# A helical minibinder against a MarR family regulator

The starting design is an 81-residue minibinder that lays its second and third helices against a largely helical site on a MarR family transcriptional regulator from Actinomycetes.

Target sequence: MAEPPAAEQPNWLDPHQLHDWKALAGVLVALPSALESQLRRDSGLSLFSYLVMAGLSEVPDRSMPMSELVAFTQGSASRLSHTVTQLERQGWVTRAPSPDNGRVTLATLTDEGLAKLAEAAPAHVAEVRKLVVDVLGRDELSAVGAACRTLLDALLGVGGCPGQTHPDPA

Starting binder sequence: MSIAEILKEITIIILKKQIEIYKEQGDDMYAKIAEMQLQQVLDYDDDDDDDDDIDYLEDVLKQAIKLYLMYLIFKKNKKQQ

Folding the sequences together gives this model.
């Protein structure tokens, strides 16, 4: 900063840290972009639509409150609502008030949506293998997985972080 | 003409400019990312002109802008070393 006071310096990344961070930032843009392109080409689905349907397929009754689905997909409520509207138009998802609490809206994957997901999944898994799993090899993928879990624990605020004992990073 | 068509053209213009910048700076990795995104946009069929077309194109543009802003931060960080 060009202010006259404080000789405080940012804790700049060193050249190795910057090199690795730049690569990670690139993957965070390039990988979702490639997966989006594959799903649209092969299945006519956006990546977010695929994730919504996959998430619903993994829970009981293929049904989940919209608020939980927002958290699960890590999207915004407005993006999720828009996506669910598109999936409803296709007949793949329905929305209805919960019978247990009318203030809660449930999103449900239909039989047609499950069939669409089942049709799309093999090509998507093949792309994940092509771009990530088979490129890295077992040890590298395990290391990436461990690093990503450490980052997610920090980002999601898993216990003991502020002013407490050190969490076990691995 | 349509909102999707306008957004597509803006996205193409921005990506082409970013590719030029990355190449001029010798950043082949980021140039390749931008080239991949450009090809995806050029191949995208937007003849339906629905909300899904707009959402896709907005997302590509947003990610391209994010990466470029991060790139400027990387360049500033490198100068401080």
């Amino acid at each position: 900063m060009a202010e006259p006071p404080a000789a405080e310096q940012p804790n700049w990344l060193d050249p190795h840290q910057l090199h690795d961070w730049k690569a990670l930032a690139g993957v965070l843009v390039a990988l979702p972009s490639a997966l989006e392109s594959q799903l649209r080409r092969d299945s006519g689905l956006s990546l977010f639509s695929y994730l919504v349907m996959a998430g619903l397929s993994e829970v009981p009754d293929r049904s989940m409150p919209m608020s939980e689905l927002v958290a699960f997909t890590q999207g915004s409520a407005s993006r999720l609502s828009h996506t669910v509207t598109q999936l409803e138009r296709q007949g793949w998802v329905t929305r209805a008030p919960s019978p247990d609490n009318g203030r809660v809206t449930l999103a449900t994957l239909t039989d047609e949506g499950l069939a669409k997901l089942a049709e799309a999944a093999p090509a998507h898994v093949a792309e994940v293998r092509k771009l990530v799993v088979d490129v890295l090899g077992r040890d590298e993928l395990s290391a990436v997985g461990a690093a990503c879990r450490t980052l997610l624990d920090a980002l999601l605020g898993v216990g003991g972080c502020p002013g407490q004992t050190h969490p076990d990073p691995a | 003409m349509s909102i999707a068509e306008i957004l597509k053209e803006i996205t193409i213009i921005i990506l082409k400019k970013q590719i030029e910048i990355y190449k001029e700076q010798g950043d082949d990795m980021y140039a390749k990312i931008a080239e991949m995104q450009l090809q995806q946009v050029l191949d995208y069929d937007d003849d339906d002109d629905d909300d899904d077309d707009i959402d896709y194109l907005e997302d590509v543009l947003k990610q391209a802008i994010k990466l470029y802003l991060m790139y400027l931060i990387f360049k500033k960080n490198k100068k401080q070393q």

Binder helix 2 runs along the target from Lys22 to Ser37. Helix 3 begins with an acidic stretch near target Arg40 and His82, crosses nonpolar Val29, Ala25, Trp21 and Leu18, and ends beside the target loop holding Trp12 and Leu13.

All structures and changes in binding described here are computed, not measured. Each round mutates the baseline, meaning the best binder so far, at several positions at once, so explanations are inferences.

## Round 1

Asp27 to Ser, Asp55 to Tyr, Leu67 to Phe and Asn77 to Gln together rank lower than the starting design, which remains the baseline. The variant has no reliable placement on the target. Serine cannot keep the binder loop's salt bridge to target Lys22, and the longer glutamine may misalign the hydrogen bond to the target Leu13 backbone.

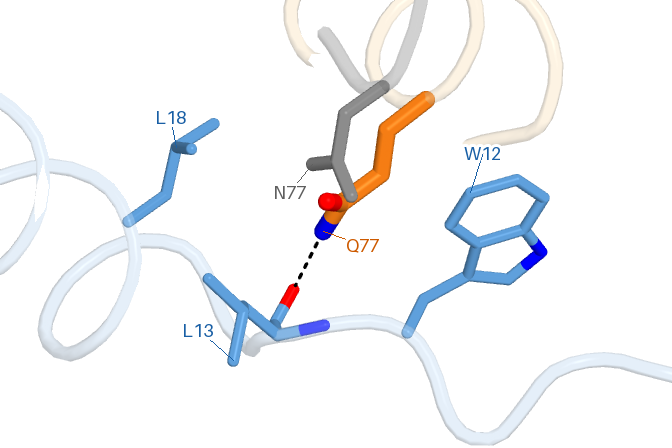
Asn77 to Gln beside target Trp12, Leu13 and Leu18, with the old side chain gray, the new one orange and target residues blue. Dashes in these pictures mark polar contacts in a single prediction; the discussion ignores those that don't recur across predictions.

## Round 2

With Asp27 to Ile, Asp51 to Glu and Asp55 to Glu, predicted affinity falls, and the baseline stays. The binding position is uncertain. Isoleucine offers target Lys22 no charge, while the two helix 3 glutamates lengthen side chains that already reached target His82.

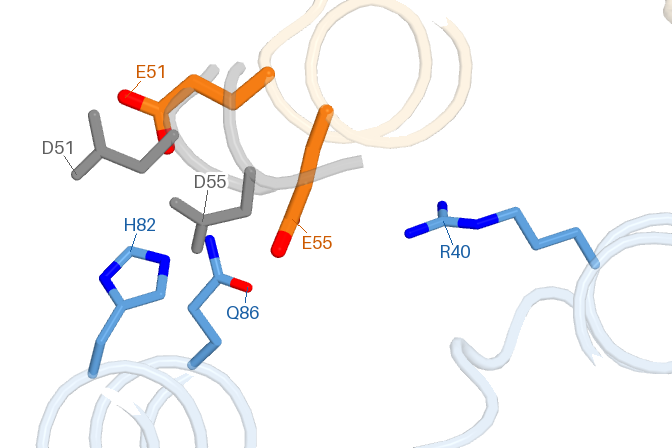
Asp55 to Glu and Asp51 to Glu near target Arg40, His82 and Gln86.

## Round 3

Combining Asp55 to Tyr, Leu67 to Arg and Gln80 to Met is expected to hurt badly, and the set is dropped. No dependable complex emerges. Arginine puts a charge where leucine covered target Val29, and tyrosine may be too bulky to reproduce the aspartate's hydrogen bond to target His82.

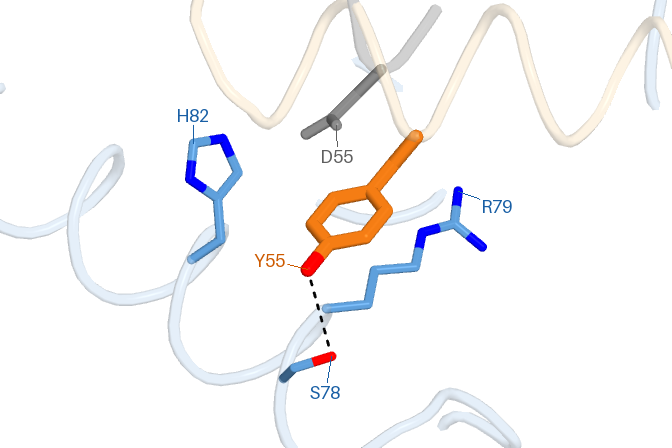
Asp55 to Tyr with target Ser78, Arg79 and His82.

## Round 4

A variant carrying Tyr30 to Arg, Tyr56 to Glu and Leu67 to Gln ranks far lower and is discarded. Its placement is unresolved. In the baseline, Tyr30 of helix 2 lies against target Lys22 and Gly26 and hydrogen bonds to their backbone. Arginine there might repel the lysine, and glutamine is a polar substitute for the leucine on target Val29.

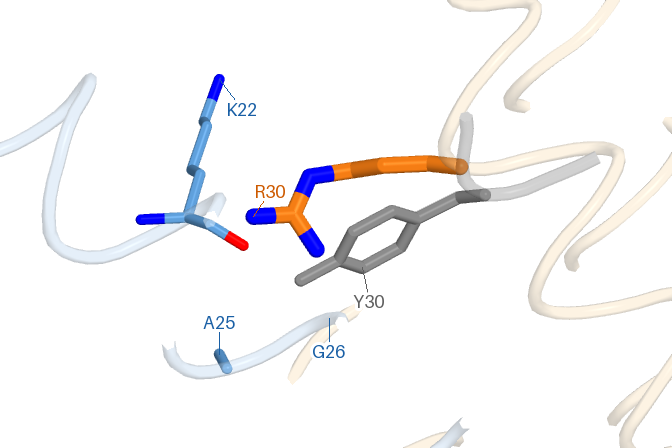
Tyr30 to Arg alongside target Lys22, Ala25 and Gly26.

## Round 5

Asp27 to Glu, Gln37 to Leu, Met70 to Phe and Gln80 to Asn raise predicted affinity and form the new baseline. Binder Glu27 keeps the salt bridge to target Lys22, Asn80 still rests on target Trp12, and position 37 remains peripheral.

The clearest shift is in helix 3, where Met70 touched target Trp21 and Ala25 and Phe70 covers Ala25 and Val29. Binder Lys66 also comes against that valine. Better burial of this nonpolar patch is a plausible source of the gain.

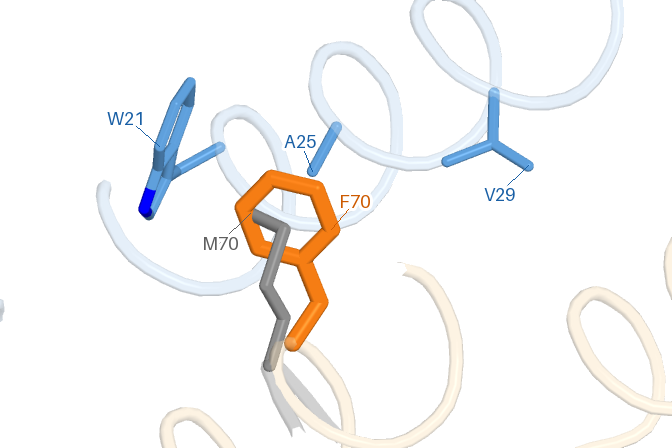
Met70 to Phe facing target Trp21, Ala25 and Val29.

## Round 6

After Asp51 to Ser, Leu67 to Met and Phe74 to Val, the binder is predicted to bind much more weakly, so none is kept. Ser51 hydrogen bonds to target His82 and Gln86, and Met67 still meets target Val29. Val74 retains target Leu18 and Lys22 but gives up Trp21 and Ala25.

Helix 2 loosens too: binder Tyr30 leaves target Gly26, and binder Gln40 loses its hydrogen bond to the target Ser33 backbone. These losses may outweigh the serine's new bonds.

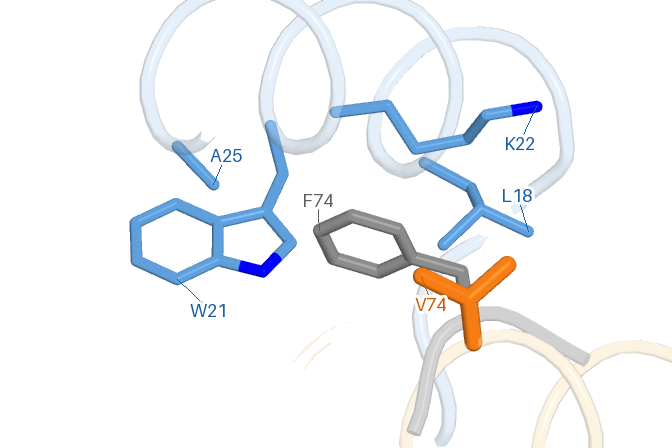
Phe74 to Val with target Leu18, Trp21, Lys22 and Ala25.

## Round 7

Gln63 to Lys, Ile73 to Phe and Phe74 to Ile, all in helix 3, rank higher and are carried forward. Gln63 only grazed target Val29, whereas Lys63 lies along target Pro32 and Ser33. Ile73 had no consistent partner, but Phe73 reaches target Leu13 and Trp21.

Ile74 keeps only target Leu18 and Lys22, just as valine did. A smaller residue may be tolerable here because the neighboring ring now covers the tryptophan. Binder Lys78 also settles on target Leu18, though close to the positive Lys22.

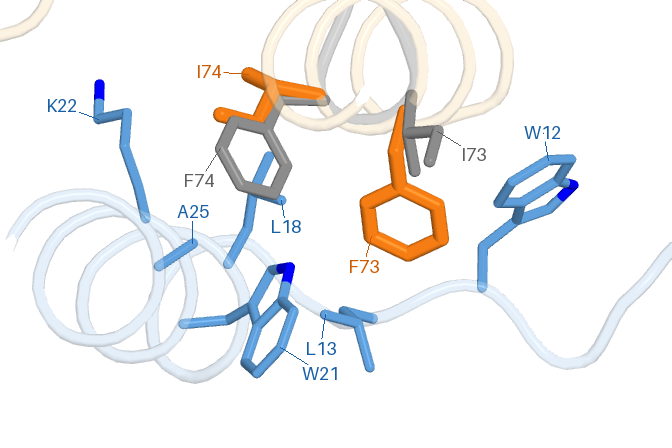
Phe74 to Ile and Ile73 to Phe among target Trp12, Leu13, Leu18, Trp21, Lys22 and Ala25.

## Round 8

Predicted affinity drops sharply with Lys76 to Trp, Asn77 to Asp and Asn80 to Leu, and the baseline is retained. Near the end of helix 3, Asn77 nestled among target Trp12, Leu13 and Leu18 and hydrogen bonded to the Leu13 backbone. Aspartate, which lacks the amide donor and is costly to bury, hardly reaches them. Leu80 stays on target Trp12, but Trp76 loses it, and binder Gln81 lets go of target Pro15.

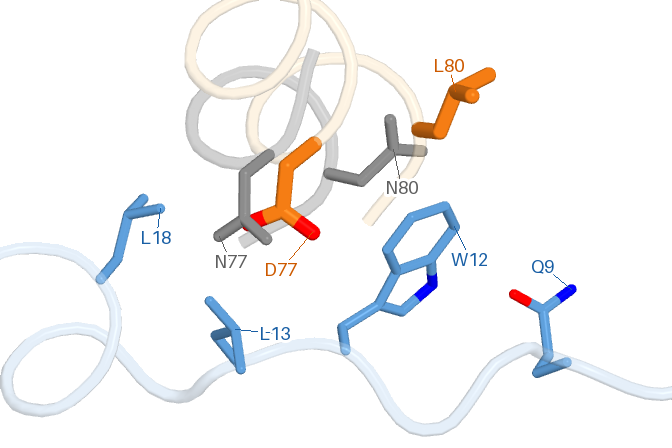
Asn77 to Asp and Asn80 to Leu near target Gln9, Trp12, Leu13 and Leu18.

## Round 9

Asp51 to Glu, Lys66 to Leu and Lys76 to Ala leave predicted affinity about level, and the baseline does not change. The helix 3 contacts are similarly steady. Position 51 only brushes target His82 either way, Leu66 takes over on target Val29, and even alanine at 76 touches target Trp12.

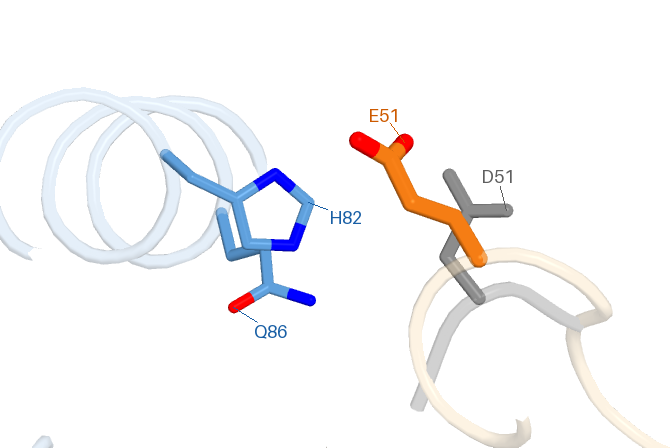
Asp51 to Glu next to target His82 and Gln86.

## Round 10

The set Met36 to Pro, Asp51 to Val, Asp59 to Asn and Phe73 to Ile ranks far lower and is left behind. Its position on the target cannot be trusted. Proline may disrupt helix 2 where methionine met target Ala30, and isoleucine at 73 previously made no lasting contact.

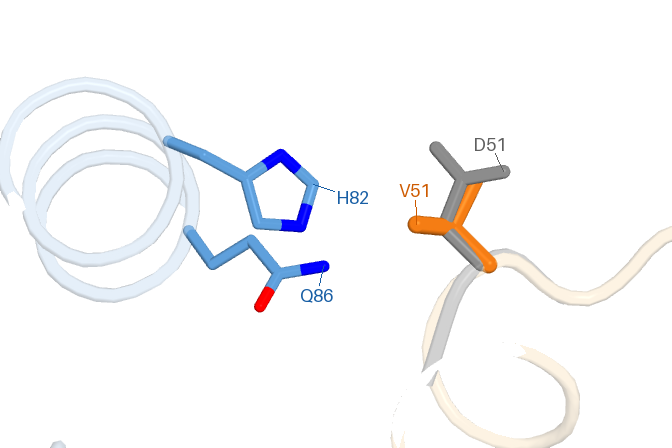
Asp51 to Val near target His82 and Gln86, with the variant overlaid on the earlier design's pose.

## Round 11

Tyr56 to Glu, Lys63 to Tyr and Phe73 to Val are together expected to hurt, and are not adopted. Glu56 forms a salt bridge with target Arg40 but loses the tyrosine's packing on target Glu36. Tyr63 preserves the contacts with target Pro32 and Ser33. Val73 falls short of target Leu13 and Trp21, and binder Gln40 loses a hydrogen bond to target Ser33. The added charge pair apparently cannot make up for these losses.

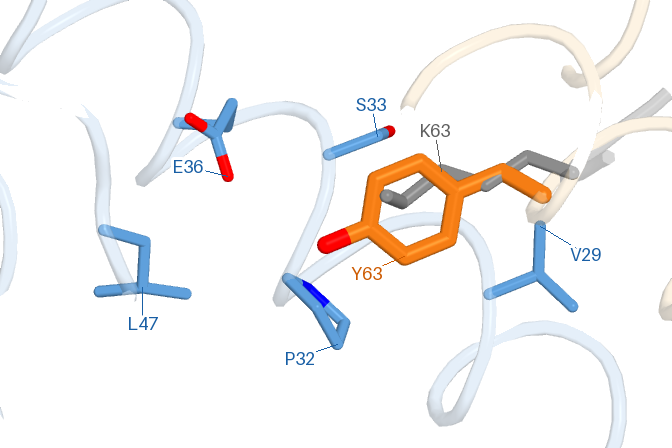
Lys63 to Tyr with target Val29, Pro32, Ser33, Glu36 and Leu47.

## Round 12

With Tyr56 to Glu, Asp59 to Asn and Phe73 to Pro, the design is predicted to bind far more weakly, and the baseline holds. No credible binding arrangement results. Asparagine would remove a negative charge near target Glu36, but proline both eliminates the ring at 73 and is likely to distort helix 3.

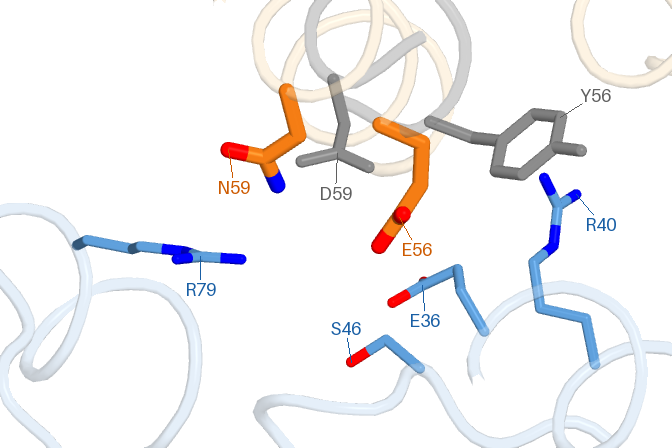
Tyr56 to Glu and Asp59 to Asn near target Glu36, Arg40, Ser46 and Arg79.

## Round 13

Leu37 to Phe, Gln40 to Glu and Asn77 to Leu bring a steep fall in predicted affinity and are set aside. The variant's placement is again doubtful. Two binder amides disappear: Gln40 in helix 2, which hydrogen bonded to target Ser33, and Asn77, which bonded to the target Leu13 backbone. Neither replacement side chain normally donates a hydrogen bond.

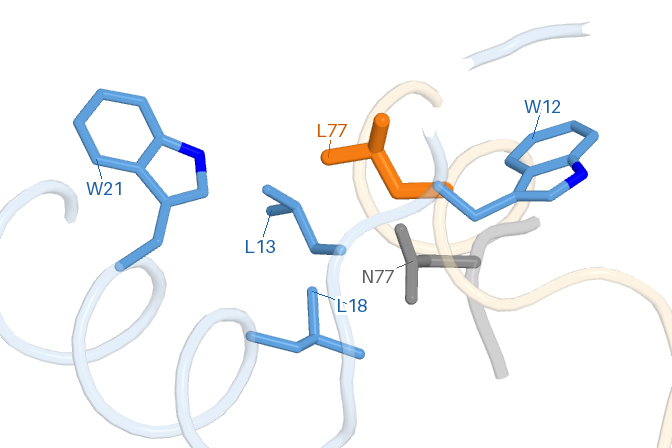
Asn77 to Leu beside target Trp12, Leu13, Leu18 and Trp21.

## Round 14

Asp52 to Asn, Val60 to Ile and Leu69 to Lys are jointly expected to help, and this variant becomes the baseline. Asp52 was only loosely near target Arg40 and Gln86, while Asn52 hydrogen bonds to Gln86. That bond may contribute, perhaps along with less crowding of negative charge in helix 3. Positions 60 and 69 have no persistent target contact before or after, so any effect of theirs is probably indirect.

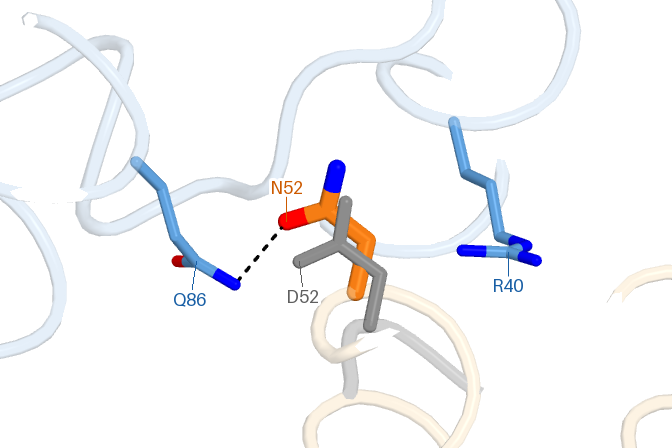
Asp52 to Asn with target Arg40 and Gln86.

## Round 15

The combination of Met29 to Ile, Leu67 to Gln and Phe73 to His ranks far below the baseline and is abandoned. The complex is poorly defined. Met29 of helix 2 only skimmed target Ala23, so suspicion falls more on the polar groups introduced opposite target Val29, Leu13 and Trp21.

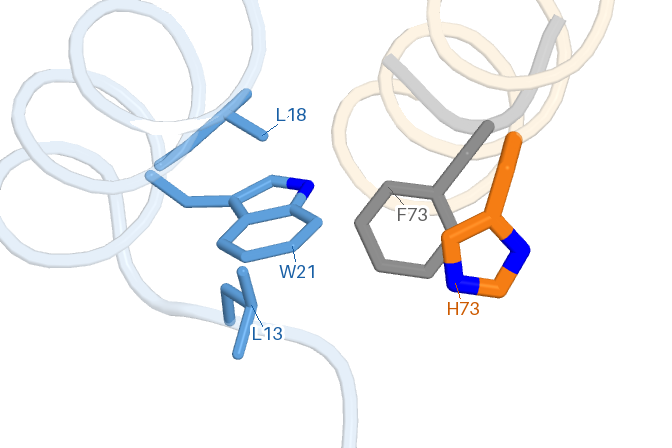
Phe73 to His near target Leu13, Leu18 and Trp21, with the variant superposed on the earlier design's pose.

## Round 16

Predicted affinity rises with Tyr44 to Val, Asp51 to Glu and Lys66 to Leu, and all three are kept. The contacts do not explain why. Loop position 44 stays marginal to target Arg40, position 51 keeps target His82 and a salt bridge with Arg89, and position 66 stays on target Val29. The last two mutations also appeared in the neutral round 9, with a different baseline and companion mutation.

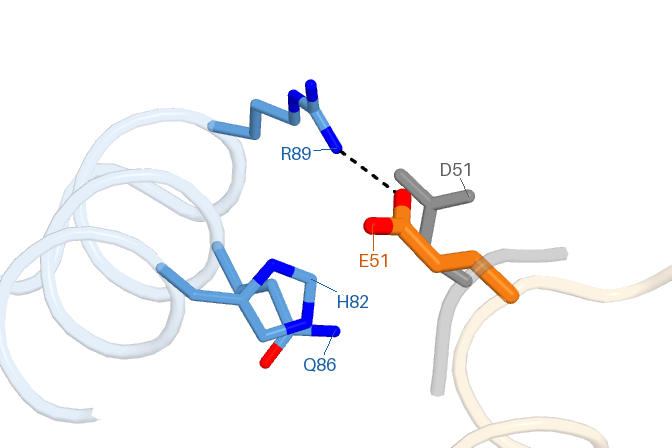
Asp51 to Glu with target His82, Gln86 and Arg89.

## Round 17

Asp53 to Ile, Lys76 to Leu and Lys78 to Gly yield a binder predicted to bind more weakly, so the baseline stands. Ile53 forfeits a salt bridge to target Arg40, and binder Asp55 loses its hydrogen bond to target Gln86. Leu76 still meets target Trp12. Gly78 removes a positive charge near target Lys22, but also most of the packing on Leu18, and may weaken helix 3.

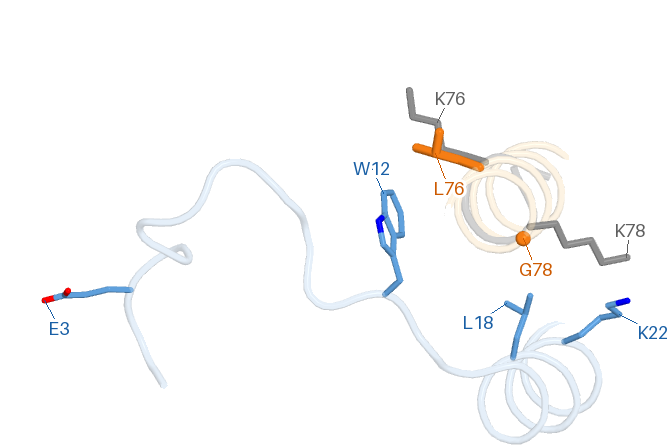
Lys78 to Gly and Lys76 to Leu with target Glu3, Trp12, Leu18 and Lys22.

## The final design

The best design is the round 16 variant, which includes the mutations from rounds 5, 7 and 14. It ranks far higher than the start and has a confidently predicted interface.

Final binder sequence: MSIAEILKEITIIILKKQIEIYKEQGEDMYAKIAEMLLQQVLDVDDDDDDENDIDYLEDILKKAILLYKFYLFIKKNKKNQ

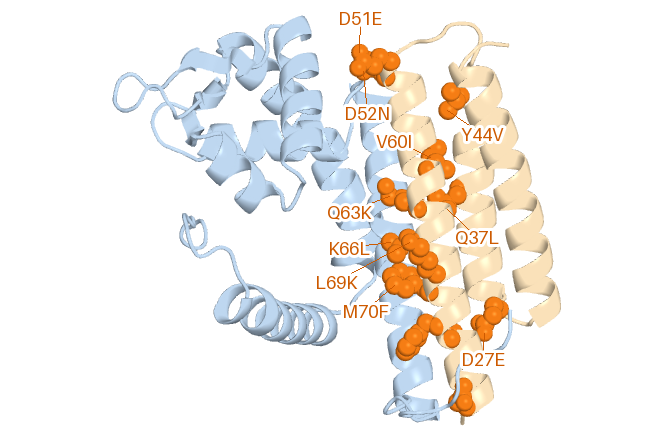
The whole final complex, with the target pale blue, the binder pale orange and side chains that differ from the start as orange spheres.

## What this target wants

The predictions favor a nonpolar face on binder helix 3, with Leu66, Leu67 and Phe70 around target Val29, Phe73 on target Leu13 and Trp21, and Ile74 on target Leu18. The long chain of binder Lys63 extends the packing to target Pro32 and Ser33. From helix 2, Tyr30, Ile33 and Met36 cover target Gly26 and Ala30 between them.

Around this core, the predictions favor binder amides at 40 and 77 for hydrogen bonds to target Ser33 and Leu13. Binder acids at 27, 51 and 53 pair with target Lys22, Arg89 and Arg40, respectively. Binder Asn52 and Asp55 hydrogen bond in the target's His82 and Gln86 region, and Tyr56 packs against target Glu36 and Arg40.

The mutations to avoid are those that recur in lower-ranked variants: prolines within helices, polar residues at 67, smaller or more polar residues at 73, and replacements of Asp55, Tyr56 or Asn77. None was tested alone, so these remain predicted tendencies.